User: The target is a type II toxin-antitoxin system VapC family toxin from Lautropia.

Target sequence: MNILCDTHVLLWFLDGQTRRFPAETLGLLMDEGNTLHYSDASIWEIAIKFKQKRPDFPYDPQHTVDALNDQEFLQVPIRLRHILETMKLPAVHGDPFDRLLLAQARADGFLLLTADRRILQYQDVLVRAV

Starting minibinder: MTKEEMEQKMDEYEAKANAALAYVRELYANGGDSPESKKLIKAAWKEVRKYMKKYAKTLLELEAQ

This is the structural model for those sequences.
């Protein structure tokens, strides 16, 4: 399967927080038959938060990209079709980054792994909560 | 293997993955830009994933019982 991880899932994975994942989700992440992906939207979110210099957010965006590439995650660039797809999503309140991730998953046919259970209400997208 | 033995193995795998991850972070903190450092970082990430896979496999076996 082609799996798109949301920002929290990416950071928990890279931070070794295996205990945050249900066994089924951890199995999906470790199954070599699956291809893991990260979005440029997540890297942008990380960069914004890192620039704020919070003590609880030490994730340098360049080191994060390097780590994801070393772990063989595939990059999903933001494309115009993804931006326009956000207009087709139901009117549900949400972080612009989460909406763009959902739009990318819908447009390109990813399984979206997300920490946000509210995204499970989108019926057109295969979503797994963590 | 017993439930307790599987849980002990999981703790060992987690500890080994975290040790490899600490080494990755140390390499990034020391610059990480040289071709030699990049090779070490890639090898250390493979160790992290190796033990995360062992952890995941053991967890799935534990829950299947």
């Amino acid at each position: 399967m082609n799996i798109l991880c949301d920002t929290h899932v990416l950071l928990w994975f890279l931070d070794g927080q295996t205990r945050r994942f249900p066994a089924e989700t951890l199995g999906l992440l470790m199954d070599e038959g699956n291809t893991l992906h990260y979005s440029d939207a997540s890297i942008w979110e990380i960069a914004i938060k890192f620039k704020q210099k919070r003590p609880d957010f030490p994730y340098d965006p360049q080191h994060t990209v390097d780590a994801l590439n070393d772990q063989e995650f595939l990059q999903v660039p933001i494309r115009l079709r993804h931006i326009l797809e956000t207009m087709k999503l139901p009117a549900v309140h949400g972080d612009p980054f989460d909406r763009l991730l959902l739009a990318q998953a819908r447009a390109d046919g990813f399984l979206l792994l997300t920490a946000d259970r509210r995204i499970l209400q989108y019926q057109d997208v295969l979503v797994r909560a963590v | 293997m017993t439930k307790e033995e599987m849980e002990q193995k999981m703790d060992e795998y987690e500890a080994k993955a975290n040790a490899a991850l600490a080494y990755v972070r140390e390499l990034y903190a020391n610059g990480g830009d040289s071709p030699e450092s990049k090779k070490l970082i890639k090898a250390a990430w493979k160790e992290v994933r190796k033990y995360m896979k062992k952890y995941a496999k053991t967890l799935l076996e534990l829950e299947a019982q």

All structures and binding outcomes here are computed, with no measurements behind them.

In the first round, what comes of changing the binder's tyrosine 28 to tryptophan?

Expert: Predicted affinity rises sharply. On helix 1, the tyrosine only grazes target His63, Asp66, Ala67 and Asp70, while tryptophan rests against His63 and Ala67. Its larger ring probably covers this patch better. This design becomes the template, the best so far and the base for further substitutions.

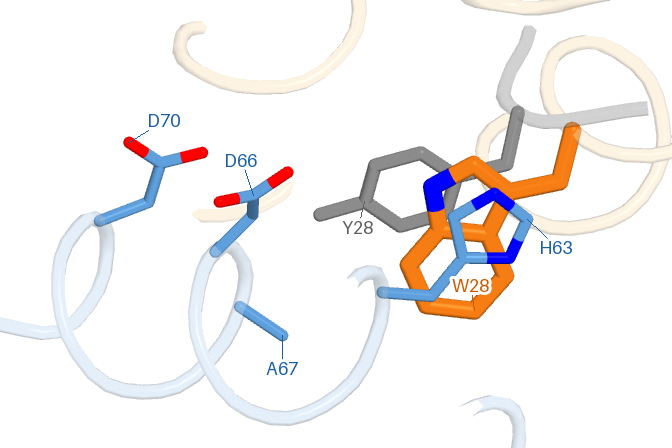
Tyrosine 28 to tryptophan, with the old side chain gray, the new one orange, and target His63, Asp66, Ala67 and Asp70 blue. In every panel, a dashed line is a polar contact in that particular model; some don't hold up in repeat predictions, and the text doesn't count them.

User: What about leucine 21 to histidine with arginine 49 to histidine?

Expert: The calculation strongly disfavors the pair, so the template stands. On helix 1, His21 keeps leucine's contact with target Asp15 and adds a hydrogen bond to the Leu14 backbone. On helix 2, His49 trades arginine's bond to the target Gln71 backbone for contact with Met30. Histidine may lack the reach, though either substitution could be responsible.

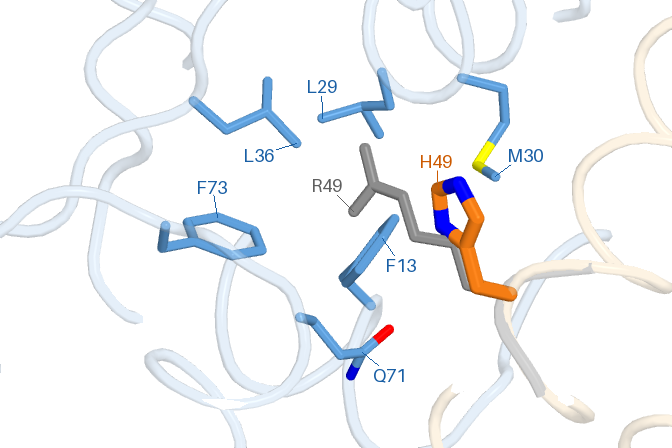
Arginine 49 to histidine, near target Leu29, Met30 and Gln71.

User: And arginine 49 to aspartate with methionine 52 to tyrosine?

Expert: This is predicted to impair binding and is dropped. Tyr52, on helix 2, retains methionine's contacts with target Phe13, Thr18 and Met30 and hydrogen-bonds to the Phe13 and Gly16 backbones. The short Asp49, however, loses the bond to target Gln71, which may outweigh those gains.

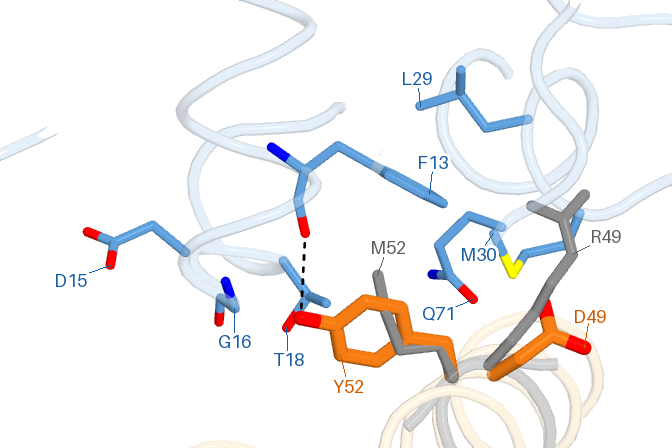
Methionine 52 to tyrosine and arginine 49 to aspartate, with target Phe13, Gly16, Met30 and Gln71.

User: How does glutamate 14 to alanine fare with tryptophan 28 to tyrosine?

Expert: Predicted affinity falls steeply, and neither is kept. Alanine removes a salt bridge from helix 1 to target Arg19. Tyr28 still meets target Ala67 and hydrogen-bonds to Asp70, but leaves His63. Both the missing charge and the smaller ring plausibly contribute.

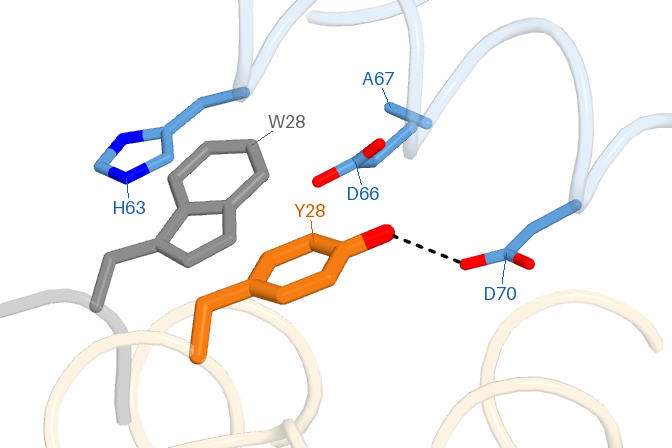
Tryptophan 28 to tyrosine, beside target His63, Ala67 and Asp70.

User: What happens with tryptophan 28 to leucine and alanine 56 to glutamine?

Expert: They are expected to hurt considerably, leaving the template as it is. Unlike tryptophan, Leu28 finds no stable target contact. On helix 2, Gln56 keeps target Leu26, reaches Gly27 and bonds to the Ala23 backbone, but gives up Met30. The new contacts apparently cannot replace the lost packing.

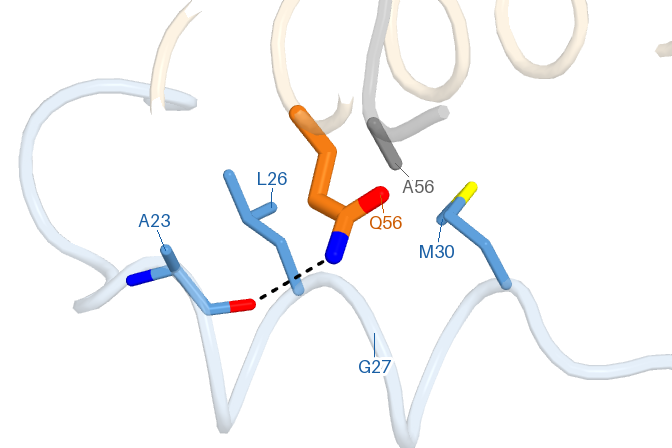
Alanine 56 to glutamine, among target Ala23, Leu26, Gly27 and Met30.

User: Suppose the round combines tryptophan 28 to tyrosine with lysine 53 to arginine?

Expert: That is computed to be unfavorable and is set aside. Arg53, on helix 2, preserves lysine's contact with target Met30 and salt bridge to Glu32, adding some packing against the latter. Tyr28 only skims the patch that tryptophan covers, which seems the likelier cost.

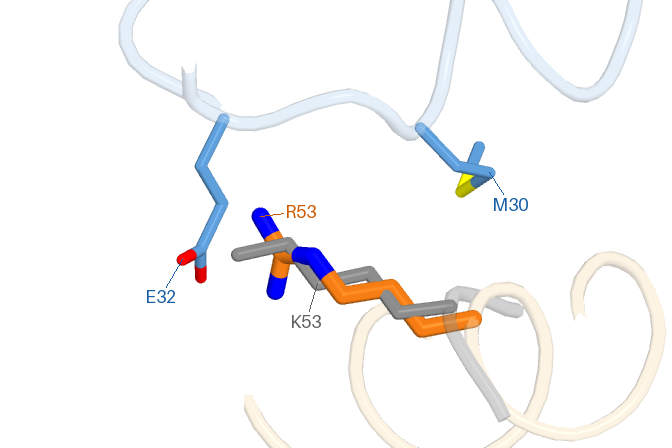
Lysine 53 to arginine, with target Met30 and Glu32.

User: What of leucine 21 to lysine plus methionine 52 to asparagine?

Expert: Predicted affinity falls a long way, so both are discarded. Position 21 shifts from target Asp15 to Leu14 and Gly16. Asn52 holds target Met30 but loses Phe13 and Thr18, suggesting that a short polar side chain poorly fills this largely nonpolar spot.

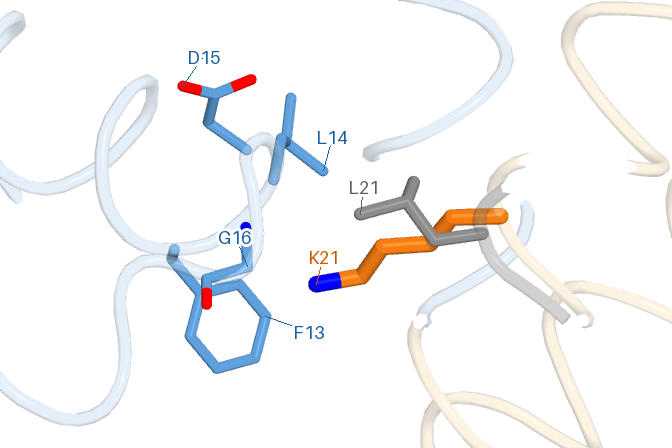
Leucine 21 to lysine, near target Leu14, Asp15 and Gly16.

User: And lysine 42 to arginine with leucine 59 to tyrosine?

Expert: Predicted affinity is essentially unchanged, and so is the template. Both helix 2 positions keep their target partners, Asp70 for 42 and Ala23 for 59. Arginine conserves the positive charge, and the larger tyrosine finds no additional partner.

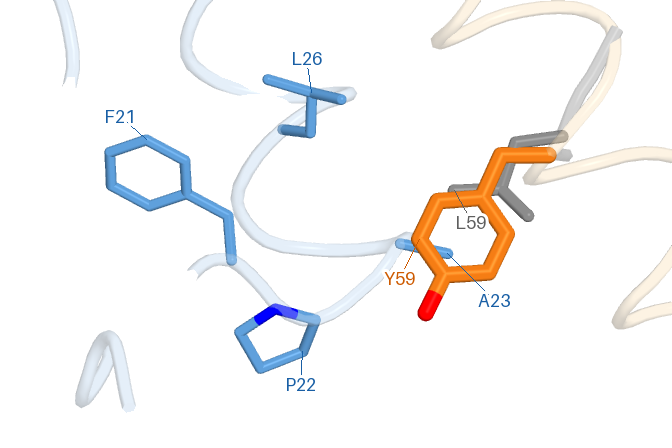
Leucine 59 to tyrosine, beside target Phe21, Pro22, Ala23 and Leu26.

User: What if tyrosine 55 to phenylalanine accompanies leucine 59 to tyrosine?

Expert: The pair is predicted to improve binding, and both enter the template. Phe55, on helix 2, keeps target Thr18 and Leu26 and adds Arg19, while Tyr59 stays on target Ala23. Shedding the hydroxyl may let the ring at 55 settle closer. The previous round also points toward Phe55, although neither substitution is tested alone.

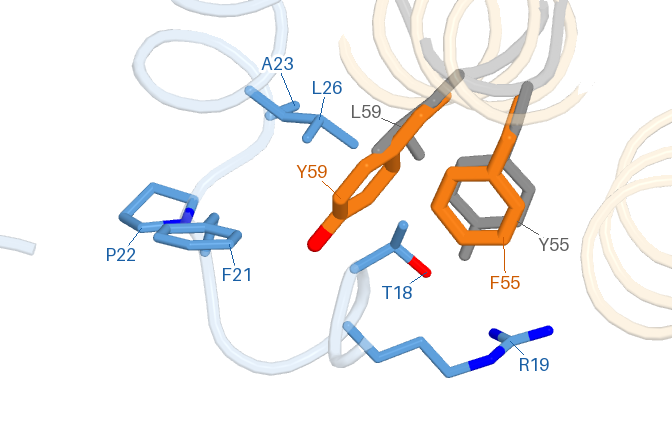
Tyrosine 55 to phenylalanine and leucine 59 to tyrosine, with target Thr18, Arg19, Ala23 and Leu26.

User: How about leucine 21 to aspartate and methionine 52 to isoleucine?

Expert: They are computed to be highly unfavorable and are not retained. No reliable bound arrangement emerges, so contacts cannot explain why. Asp21 might repel target Asp15, and branched Ile52 might fit poorly where flexible methionine meets target Phe13, Thr18 and Met30.

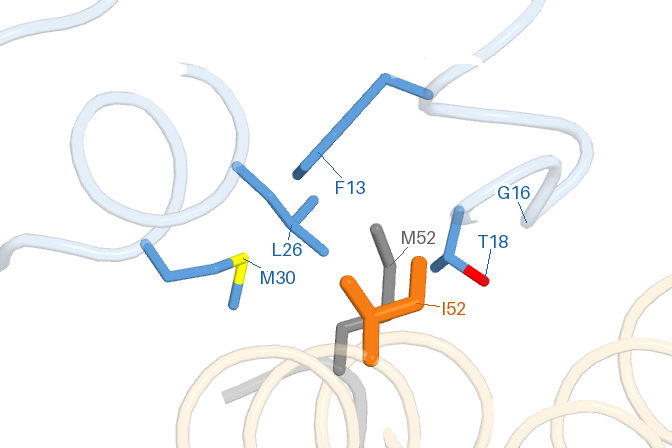
Methionine 52 to isoleucine, with target Phe13, Thr18 and Met30.

User: What follows from tryptophan 45 to threonine with tyrosine 59 to phenylalanine?

Expert: Predicted affinity falls sharply, and the template holds. Trp45, on helix 2, spans target Leu14, Ala67, Asp70 and Gln71, whereas threonine loses the nonpolar Leu14 and Ala67. Binder Trp28 and Lys42 also lose target His63 and Asp70, respectively. Phe59 still meets target Ala23, so the missing tryptophan ring is the more plausible cause.

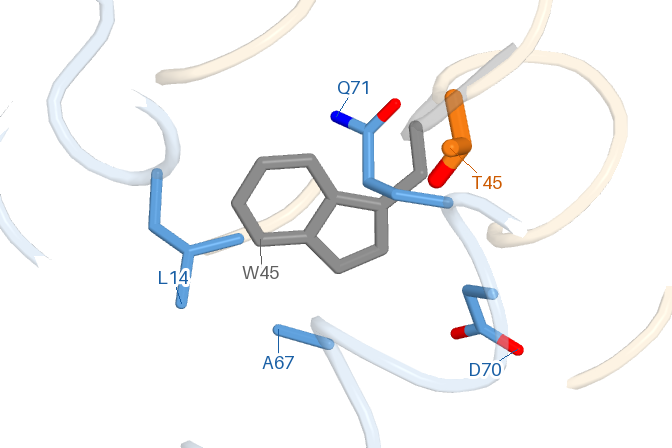
Tryptophan 45 to threonine, facing target Leu14, Ala67, Asp70 and Gln71.

User: And leucine 21 to isoleucine with alanine 56 to serine?

Expert: The calculation favors this pair, which joins the template. Ile21 lies against target Asp15, and Ser56 against target Leu26 and Met30, just like the residues they replace. The contacts alone do not explain the gain.

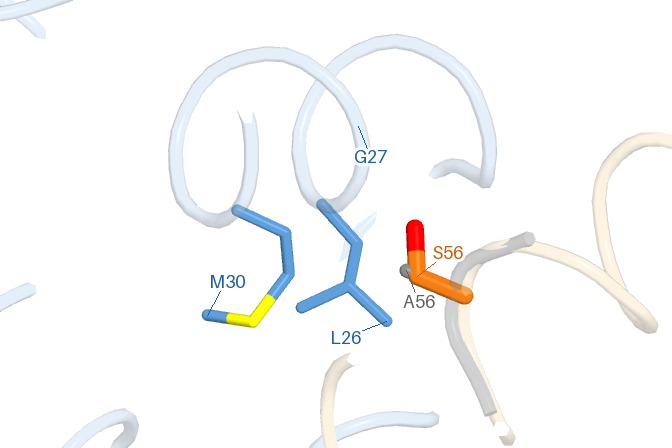
Alanine 56 to serine, near target Leu26, Gly27 and Met30.

User: What do glutamate 14 to methionine and leucine 60 to isoleucine do?

Expert: They are expected to hurt and are left out. Uncharged Met14 forfeits the salt bridge to target Arg19 and merely brushes Gly16 and Thr18. Ile60, on helix 2, keeps target Ala23. Elsewhere, binder Ile21 loses target Asp15, and binder Arg49 its backbone bond. The broken charge pair is a likely contributor.

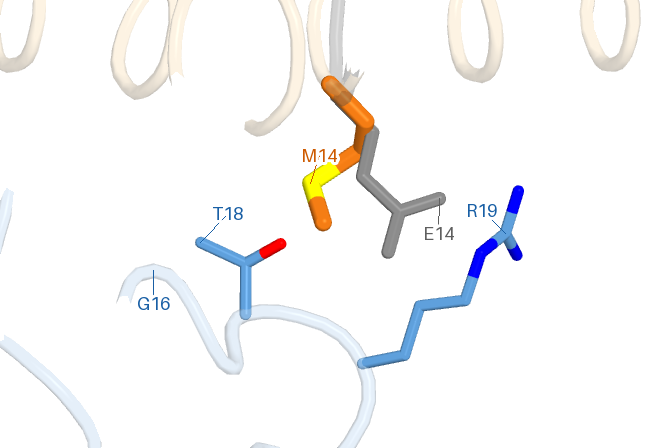
Glutamate 14 to methionine, with target Gly16, Thr18 and Arg19.

User: How does methionine 10 to lysine with serine 56 to valine compare?

Expert: Predicted affinity falls, so neither carries forward. Met10, on helix 1, grazes target Arg19, while lysine makes no lasting contact. Binder Asp11 and Glu14 both lose their salt bridges to that arginine, perhaps because the new positive charge competes for them. Val56 keeps target Leu26 and Met30, though its bulk could also matter.

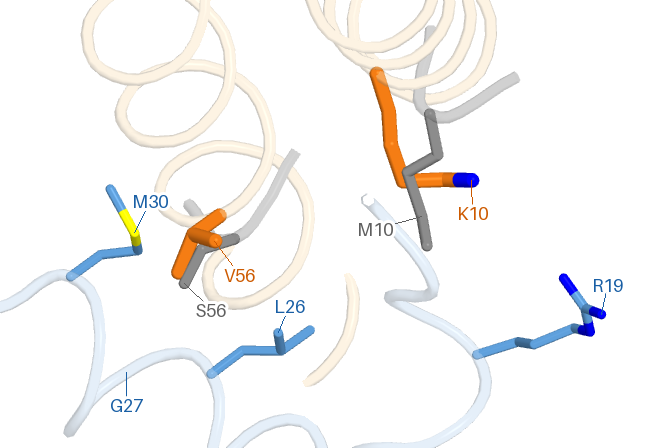
Serine 56 to valine and methionine 10 to lysine, with target Arg19, Leu26 and Met30.

User: What about arginine 25 to lysine alone?

Expert: It is computed to be about neutral, and the template keeps arginine. Either residue forms a salt bridge from helix 1 to target Asp15, suggesting that charge is what counts. Binder Arg49 loses its bond to target Gln71, so that bond seems dispensable here.

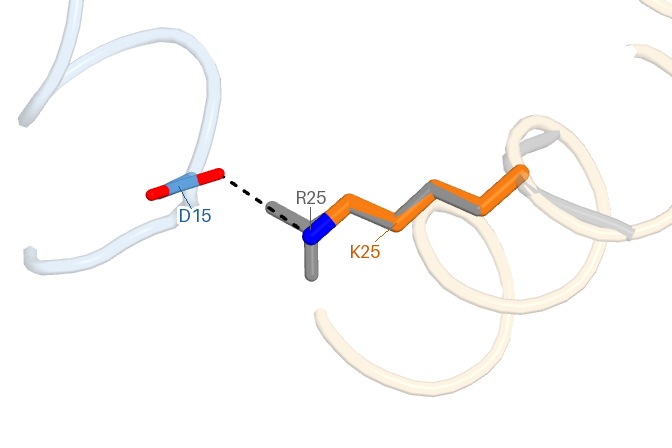
Arginine 25 to lysine, opposite target Asp15.

User: And isoleucine 41 to tyrosine with phenylalanine 55 to leucine?

Expert: These are predicted to impair binding severely and are dropped. The binder cannot be placed with confidence, so there are no new contacts to interpret. Leucine may cover target Thr18, Arg19 and Leu26 less well than a ring, or tyrosine may crowd the spot on helix 2 where Ile41 just reaches target Asp70.

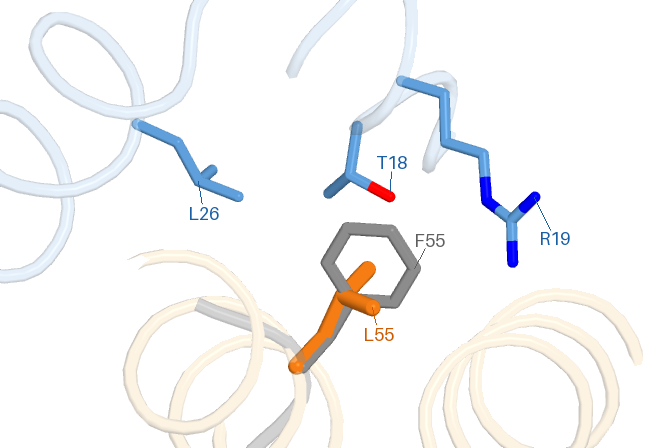
Phenylalanine 55 to leucine, with target Thr18, Arg19 and Leu26.

User: What results from tryptophan 28 to tyrosine with glutamate 63 to alanine?

Expert: Predicted affinity hardly moves, and the template stays. Tyr28 keeps target His63 but loses Ala67, and binder Ala63, near the end of helix 2, largely withdraws from target Ala23. Meanwhile, binder Tyr59 gains a hydrogen bond to the target Phe21 backbone and contacts with Pro22 and Leu26. These may offset the loss of tryptophan.

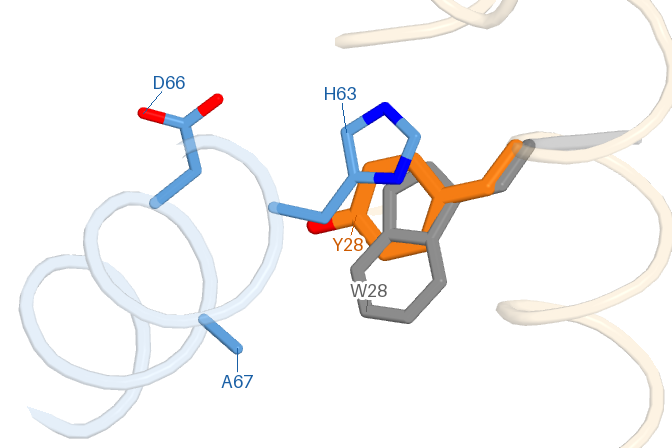
Tryptophan 28 to tyrosine, near target His63, Asp66 and Ala67.

User: And serine 56 to alanine by itself?

Expert: The calculation has no real preference, so serine remains. Both side chains sit against target Leu26 and Met30, and the hydroxyl appears to add little. This implies that the earlier paired gain comes mainly from leucine 21 to isoleucine.

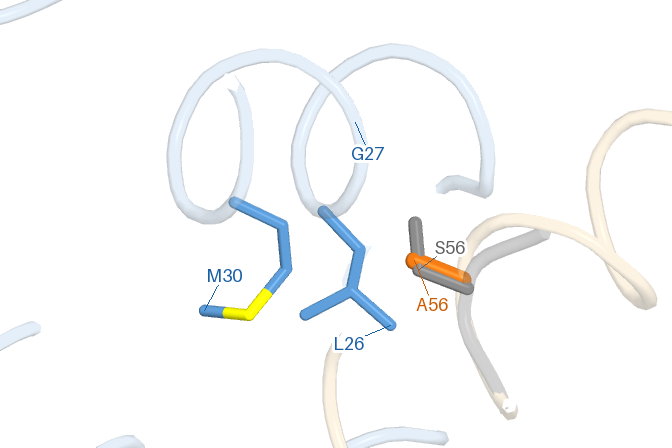
Serine 56 to alanine, beside target Leu26, Gly27 and Met30.

User: Which design is best overall?

Expert: It is the template carrying Ile21, Trp28, Phe55, Ser56 and Tyr59. Its predicted binding is far better than that of the starting design, and its interface is modelled with confidence.

Final sequence: MTKEEMEQKMDEYEAKANAAIAYVRELWANGGDSPESKKLIKAAWKEVRKYMKKFSKTYLELEAQ

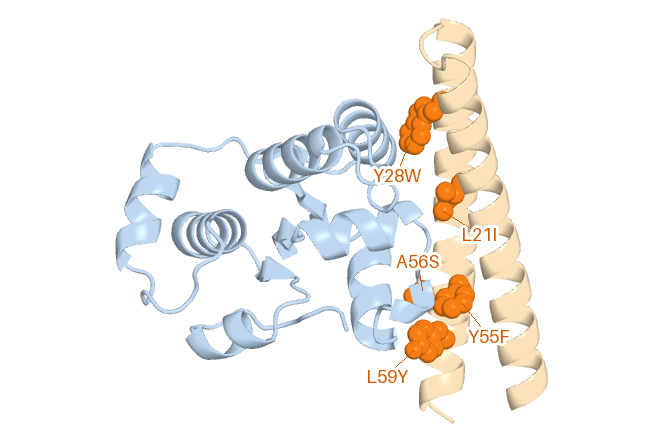
The whole final complex, with the target pale blue, the binder pale orange, and side chains that differ from the start as orange spheres.

User: What does this target want from a binder?

Expert: The predictions favor broad nonpolar packing. Binder Trp28 covers target His63 and Ala67 and gives the clearest single gain, although tyrosine is tolerated in one combination. Binder Trp45 spans target Leu14, Ala67, Asp70 and Gln71. Further along helix 2, the preferences are flexible Met52 against target Phe13, Thr18 and Met30, aromatic Phe55 against target Thr18, Arg19 and Leu26, and a small alanine or serine at 56.

Around that packing, they favor complementary charges: binder Asp11 and Glu14 for target Arg19, arginine or lysine at 25 for target Asp15, and a positive residue at 53 for target Glu32. Isoleucine does best at binder position 21, and arginine at 49.

They disfavor designs that put polar or charged residues at binder position 21, remove the acid at 14, add a positive charge at 10, enlarge 56 beyond serine, or give up the rings at 28, 45 or 55. Those cautions come from paired substitutions, so each position's share is an inference.